Designing an antibody Fv against a DUF4367 domain-containing protein

The target is a DUF4367 domain-containing protein from an unclassified Coetzeevirus, possibly just one domain of it. The site is mostly strands, with loops and some helical surface.

Target sequence: MKFEESNKKVTTMLGLYGVSYEMQSADGAMKSYWLNDSSYIIVYADGHISVTAMGDFDQALMFNLITIAKEANKC

Starting heavy and light chains: VH: QVQLQQSGAELVRPGASVTLSCKASGYTITRYNSHWVKQTPVHGLEWIGTIFFLFGTIAYNQKFKGKAILTAGKSSSTAYMELRSLTSEDSAVYYCTGGRGFPRYWGQGTLVTVSA VL: DVVMTQTPLSLPVSLGDQASISCRSSQSLLDDDGSVSLHWYLQKPGQSPNLLIYKVSNRASGVPDRFSGSGSGTDFTLKISRVEAEDLGVYFCSQDLDDRTTFGGGTKLEIK

The two are predicted to dock like this:
């Protein structure tokens, strides 16, 4: 999955669940989406996705984010 | 409650180097971006560079490559900027700033005066 | 580099006036998440810059509602509906698209 598509899938999913986030980027090459100080999603330049979550989140949201990450990381 | 405390004013000779510091409190610097900004009357505000702590990378404005070197002490929550081979053009107020992305929090500034 | 052009350079006003400051970028500031990477800072006399408005129209914490931001594409505006003495200083717009921040040249808001 390409960088732009991965970012769009993450932001679309967070939007569907009404989850607020802060976006952090690095030289335009990588982005992270912070749900709180301990929970974030990183989209790497190659389109790979990692999910780091601490505490309680909606189970369906977490399942969908992990599914998106698995699909992104196949390529 | 976020505070960026910068080191004190510097009076230095041309050709010398100086290292400025910026201590962050109220947040963990390793999860934020740390920026440095130069202010002069002639050029206004100029971005010098950024440490992207989460990603372990540093970006510089091309104008300041070779002039400025950004480093940090993660355990001390302190960002540093070394200015090398000082000239009168380096006399300015220097700010450290921080945020998840754009400069949200600003230090008080450090005046550097380069005088023969 | 994205060039940010502010007008006017100096804006003399009377207290209670409406003030309007323009900022133009050399390219679109639209980011991948649909947000627009345009921010406004106020530097009051003797102080560091402070965040006023972020992402075009969002007021930072503690910023009065007499401050508003608008715009799209490459043209942006900061408005002050009723200027107060505490609003005096230099206003800067900035962009941080691709994390390479550039600033406008500043607009000095001063009393006639």

Numbering is sequential along each chain, and binder residues are labelled heavy or light. Every structure and binding outcome here comes from computation, not measurement. Each step is compared with the baseline, the best design so far.

1. Heavy Tyr32→Ser and light Arg100→Lys are made in the starting design, whose placement on the target is too uncertain to assign contacts. The pair is predicted to reduce affinity and is dropped. The variant also lacks a reliable placement, so contacts cannot explain the result.

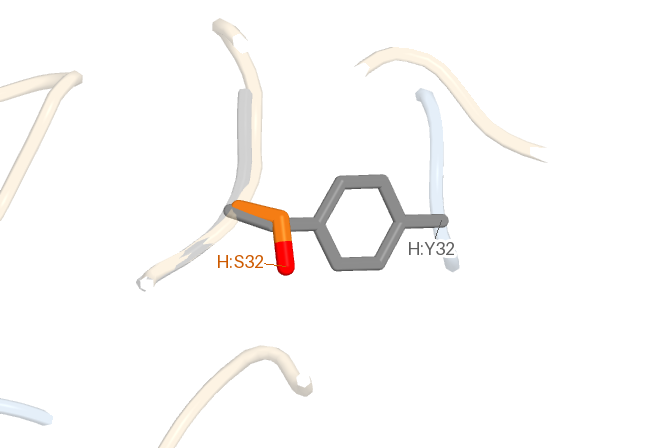
Heavy Tyr32→Ser, with the old binder laid onto the new pose; close-ups show old side chains gray, new ones orange and target residues blue, though none is near enough here. The close-ups each come from a single predicted structure, whose polar contacts are dashed; the text counts only contacts that most of the models share.

2. Heavy Arg104→Asn and light Arg100→Tyr replace two arginines whose contacts are likewise unknown. This variant is expected to bind less tightly than the baseline and is set aside. It has lost positive charge, but without a dependable pose the cause remains open.

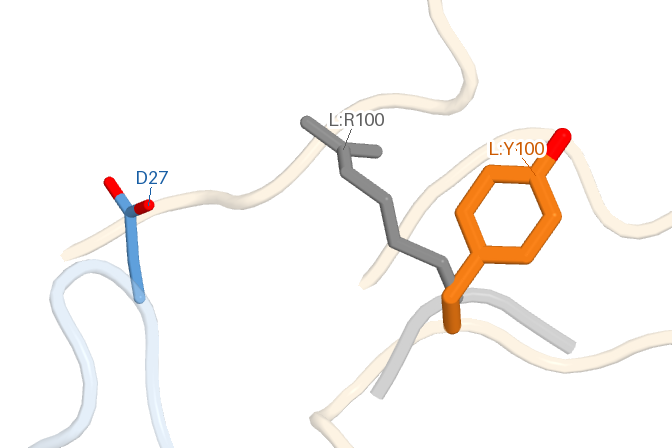
Light Arg100→Tyr beside target Asp27.

3. Heavy Leu54→Phe changes a CDR-H2 residue with no assignable contacts. The modeled complex suggests tighter binding, and this becomes the baseline. The binder now takes a defined position, with heavy Phe54 against target Trp34, Tyr40 and Ile42. A flat ring probably fits this aromatic, hydrophobic strand surface better than branched leucine does.

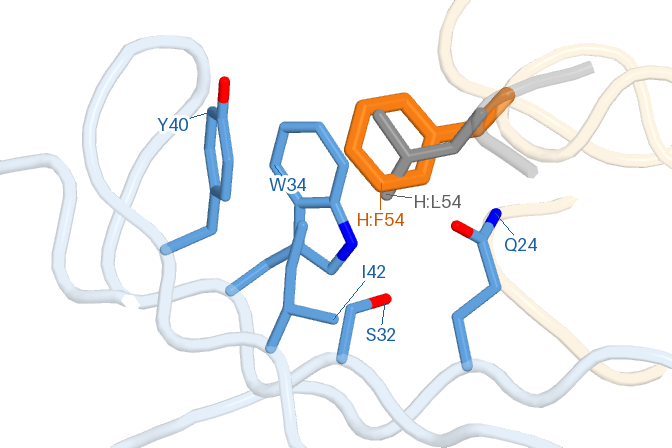
Heavy Leu54→Phe with target Gln24, Ser32, Trp34, Tyr40 and Ile42.

4. Heavy Asn33→Asp and heavy Phe52→Val come together. The asparagine grazes target Gln24, and the phenylalanine rests on target Ala26 and Asp27. With both substitutions in place, the target is predicted to be engaged better, and both are kept. Heavy Asp33 lies against target Gln24 and hydrogen-bonds to it, while heavy Val52 just reaches target Ser25. Elsewhere, heavy Arg100 loses a backbone hydrogen bond to target Gln24, light Asp32 loses its salt bridge to target Lys31, and light Asp99 approaches the similarly charged target Asp27. The new hydrogen bond may help offset these costs, but neither substitution is tested alone.

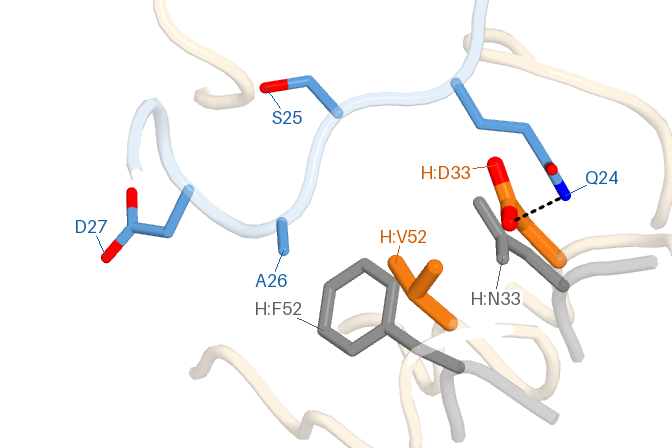
Heavy Phe52→Val and Asn33→Asp with target Gln24 through Asp27.

5. Heavy Asp33→Leu and light Arg100→Tyr replace, respectively, that partner of target Gln24 and a salt-bridge partner of target Asp27. If they go ahead, the baseline is predicted to be the better binder by far, so it stays. The pose becomes uncertain, plausibly because leucine's side chain cannot hydrogen-bond and tyrosine cannot supply the positive charge.

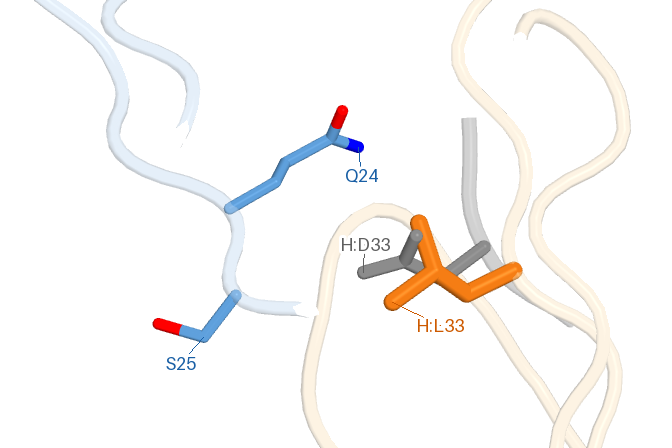
Heavy Asp33→Leu with target Gln24 and Ser25.

6. The substitutions are heavy Phe54→Lys, Phe55→Trp and Gly101→Lys. Heavy Phe54 covers the patch around target Trp34, heavy Phe55 spans target Gln24 to Ala26, Met30 to Ser32 and Ile42, and heavy Gly101 brushes target Met23. Together the changes greatly weaken predicted binding and are dropped. No reliable pose remains. Charge on a hydrophobic patch, or crowding at the other two positions, could be responsible.

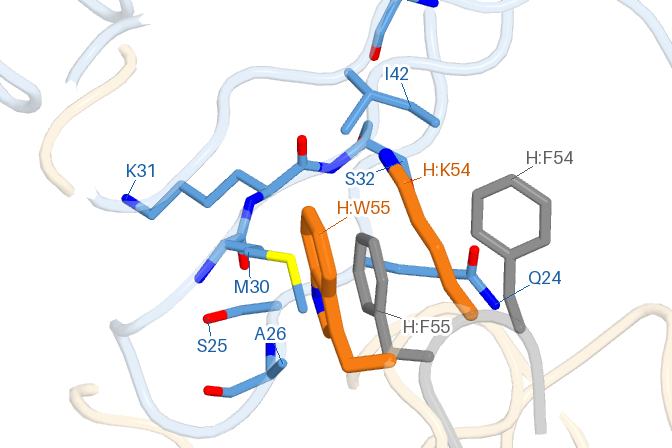
Heavy Phe55→Trp and Phe54→Lys laid onto the earlier pose, with target Gln24 to Ala26, Met30 to Ser32, Ile41 and Ile42.

7. Heavy Arg31→Asn accompanies light Asp32→Pro. The arginine touches target Trp34, hydrogen-bonds to the backbone of target Asp37, and bonds through its own backbone to target Gln24; the aspartate skims target Lys8. The pair is predicted to enhance affinity and is carried forward. Heavy Asn31 retains the Gln24 and Trp34 contacts, light Pro32 has no consistent partner, and light Asp33 loses a hydrogen bond to target Tyr21. These contacts do not explain the gain.

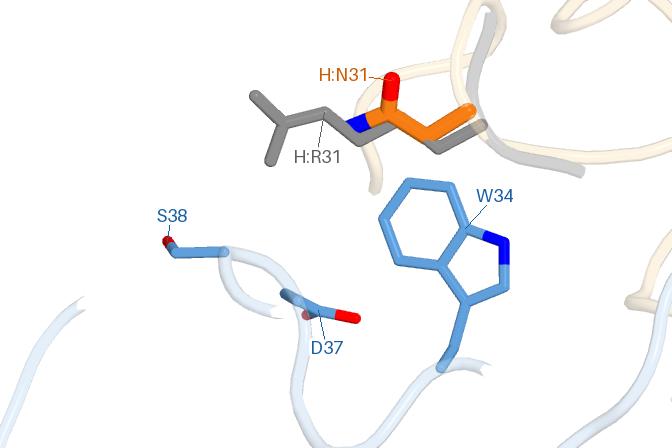
Heavy Arg31→Asn with target Trp34, Asp37 and Ser38.

8. Heavy Phe54→Trp and light Asp31→Ser alter the ring on the hydrophobic patch and a salt-bridge partner of target Lys31. The variant is expected to bind less tightly, so the baseline stands. Heavy Trp54 still meets target Trp34, Tyr40 and Ile42 but leaves target Ser32, and light Ser31 makes no lasting contact. CDR-L3 also loses its salt bridge to target Asp27 and hydrogen bond to target Gly28. These polar losses may matter as much as ring size.

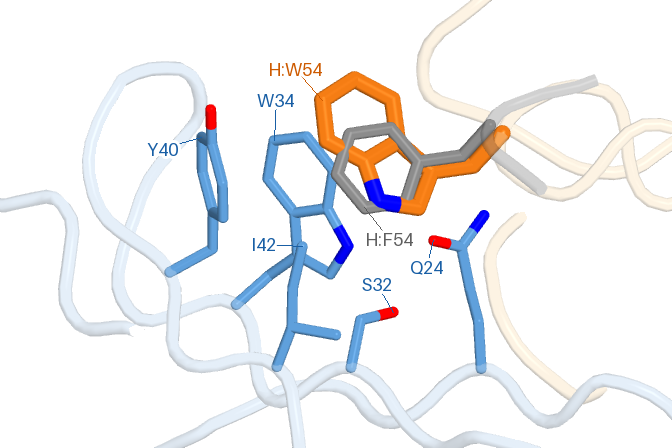
Heavy Phe54→Trp with target Gln24, Ser32, Trp34, Tyr40 and Ile42.

9. Heavy Tyr32→Glu and Phe54→Tyr change a hydrogen-bond partner of target Asp37 and, again, the ring on the patch. Modeling suggests much looser binding, and neither is kept. The binder cannot be placed with confidence. Glutamate may repel target Asp37, and tyrosine's hydroxyl may be costly to bury.

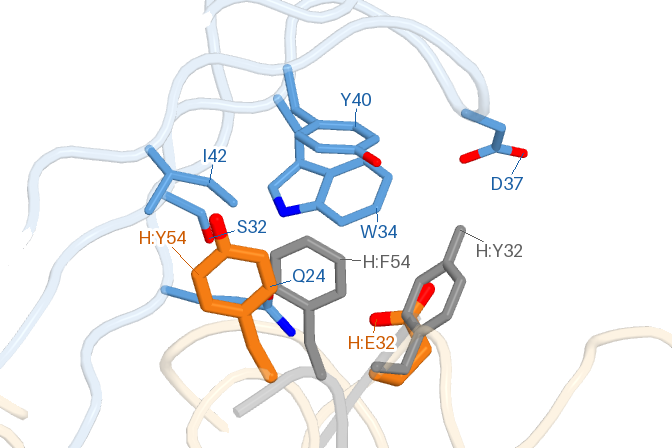
Heavy Phe54→Tyr and Tyr32→Glu laid onto the earlier pose, near target Trp34, Asp37, Tyr40 and Ile42.

10. Heavy Ile29→Phe and light Asp98→Ser affect peripheral residues: the isoleucine has no persistent target contact, and the aspartate only grazes target Asp27. With these in place, predicted engagement improves, and both join the baseline. Contacts are essentially unchanged and offer no explanation. Less negative charge near target Asp27, or better support for CDR-H1, might contribute.

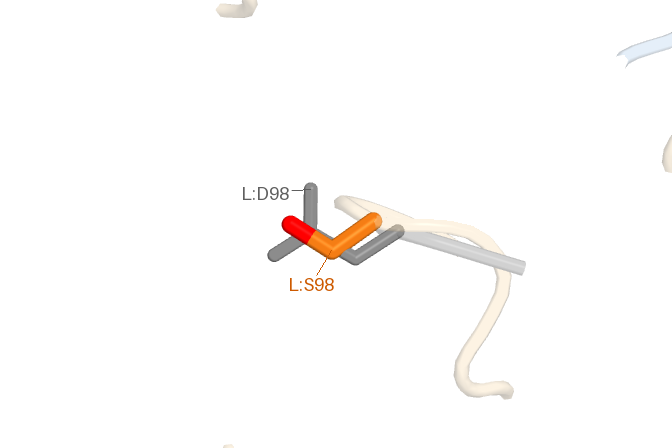
Light Asp98→Ser, with no target residue close enough to draw.

11. This step combines heavy Asn31→Ile, light Asp33→Asn and light Ser35→Thr. Heavy Asn31 contacts target Gln24 and Trp34. Light Asp33 touches target Asn7, hydrogen-bonds to target Thr11 and Tyr33, and pairs with target Lys31, while light Ser35 brushes target Tyr21. If the changes go ahead, the baseline is predicted to be outperformed, so all three are adopted. Heavy Ile31 adds packing against target Asp37, light Asn33 trades the salt bridge for packing against target Thr11, and light Thr35 settles on target Thr11 and Met23. Heavy Tyr32 and Thr57 also gain packing, on target Asp37 and Ala26 respectively. A closer overall fit is the likely shared benefit.

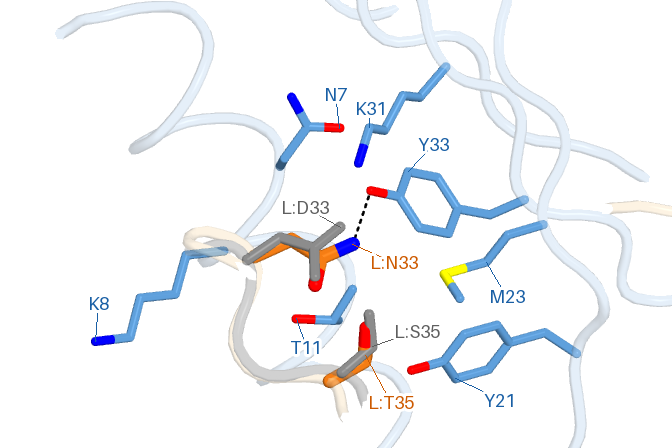
Light Asp33→Asn and Ser35→Thr near target Asn7, Thr11, Tyr21, Met23, Lys31 and Tyr33.

12. Heavy Asp33→Gln, heavy Phe55→Tyr and light Pro32→Thr replace residues that, respectively, hydrogen-bond to target Gln24, lie across the target's strands, and touch target Glu4. The combination sharply weakens predicted binding and is discarded. No trustworthy pose emerges. The longer glutamine or added hydroxyl may disturb the fit around target Gln24, but the effects cannot be separated.

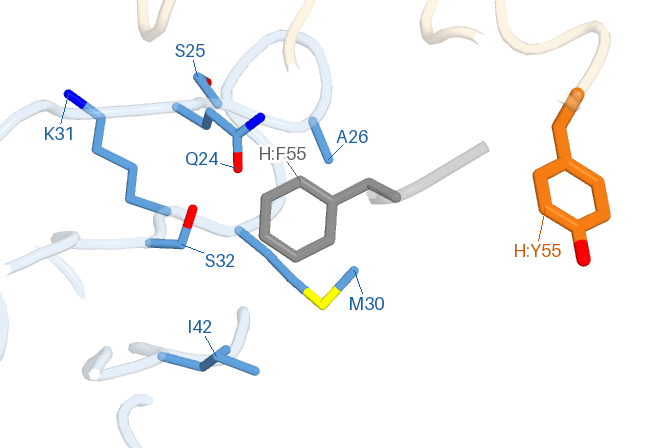
Heavy Phe55→Tyr laid onto the earlier pose, with target Gln24 to Ala26, Met30 to Ser32 and Ile42.

13. Light Asp99→Arg reverses a charge lying against the acidic target Asp27. The aspartate also hydrogen-bonds to target Ser25 and the backbone of target Gly28. In the modeled complex this is a strongly affinity-reducing change, and it is dropped. Light Arg99 merely rests against target Ser25, while heavy Thr57, light Pro32 and light Asn33 all lose interactions. The short side chain's hydrogen bonds apparently outweigh the nearby like charge.

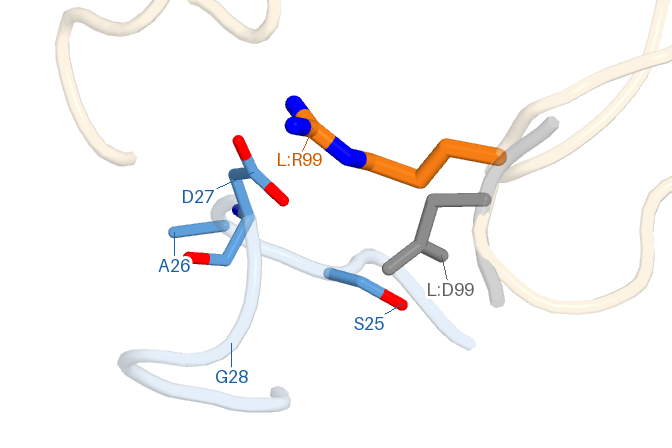
Light Asp99→Arg with target Ser25 through Gly28.

14. Heavy Thr57→Lys, light Pro32→Asp and light Asn33→Gly come together. The threonine touches target Ala26, the proline target Glu4, and the asparagine target Asn7, Thr11 and Tyr33. The variant is expected to bind less tightly and is not kept. Heavy Lys57 still meets target Ala26, but light Asp32 places an acid against target Glu4, and light Gly33 retains only the backbone hydrogen bond to target Thr11. Other hydrogen bonds rearrange, and light Arg100 loses its salt bridge. Repulsion and lost contacts probably both contribute.

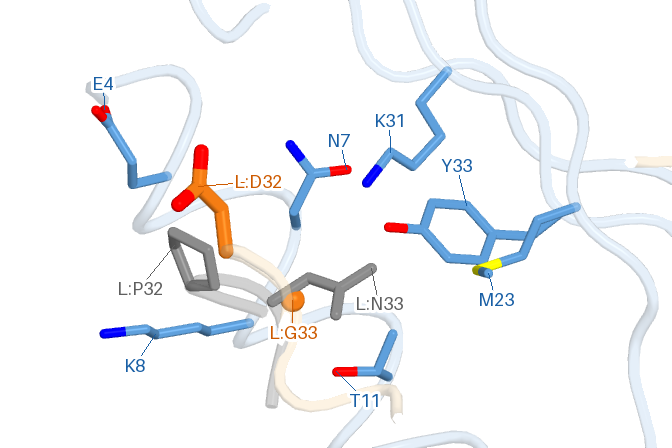
Light Asn33→Gly and Pro32→Asp near target Glu4, Asn7, Thr11 and Tyr33.

15. Heavy Tyr32→Phe and Ala59→Pro replace a tyrosine that lies against and hydrogen-bonds to target Asp37, and an alanine that grazes target Asp27. The modeled complex suggests looser binding, so the baseline remains. Heavy Phe32 only skims target Glu22, Gln24 and Asp37, heavy Pro59 stays marginal, and light Thr35 gains packing on target Tyr21. The missing hydroxyl is a plausible cause, though proline may also strain the backbone.

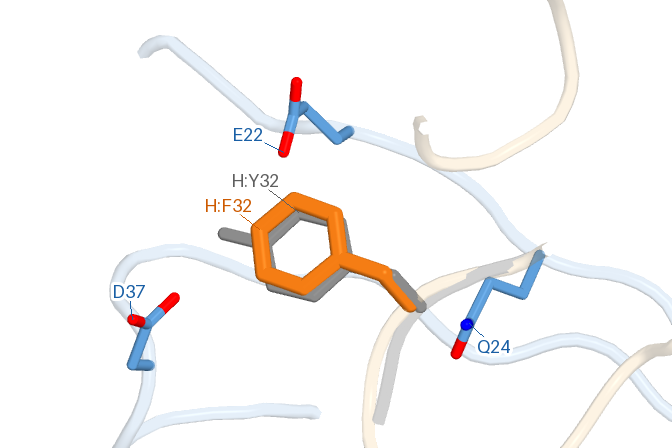
Heavy Tyr32→Phe with target Glu22, Gln24 and Asp37.

The best design is that of step 11, which also carries the substitutions of steps 3, 4, 7 and 10. It is predicted to bind far better than the start, with a confidently modeled interface.

Final chains: VH: QVQLQQSGAELVRPGASVTLSCKASGYTFTIYDSHWVKQTPVHGLEWIGTIVFFFGTIAYNQKFKGKAILTAGKSSSTAYMELRSLTSEDSAVYYCTGGRGFPRYWGQGTLVTVSA VL: DVVMTQTPLSLPVSLGDQASISCRSSQSLLDPNGTVSLHWYLQKPGQSPNLLIYKVSNRASGVPDRFSGSGSGTDFTLKISRVEAEDLGVYFCSQDLSDRTTFGGGTKLEIK

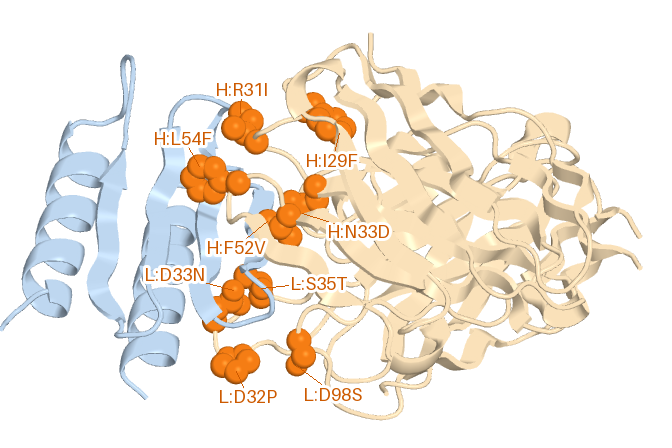
The whole final complex, with the target pale blue, the binder pale orange and side chains that differ from the start as orange spheres.

The predictions favor phenylalanines at heavy 54 and 55, covering the target's strands from the Trp34, Tyr40 and Ile42 patch across to Ala26. Around them, the models favor hydrogen-bonding side chains: heavy Asp33 for target Gln24, heavy Tyr32 for target Asp37, and light Asp99 for target Ser25 and Gly28. Complementary charges link heavy Arg100 and Arg104 to target Glu22, light Arg100 to target Asp27, and light Asp31 to target Lys31. Heavy Ile31 adds packing, while compact, neutral residues at light 32, 33 and 35 meet the target's helical surface.

Only heavy Phe54 and light Asp99 are supported by single substitutions; the rest is inferred from grouped changes and modeled contacts. With that limit, the predictions argue against charge, hydroxyls or extra bulk at heavy 54 and 55, new acids facing target Glu4 or Asp37, and sacrificing well-placed hydrogen bonds merely to reverse a like charge.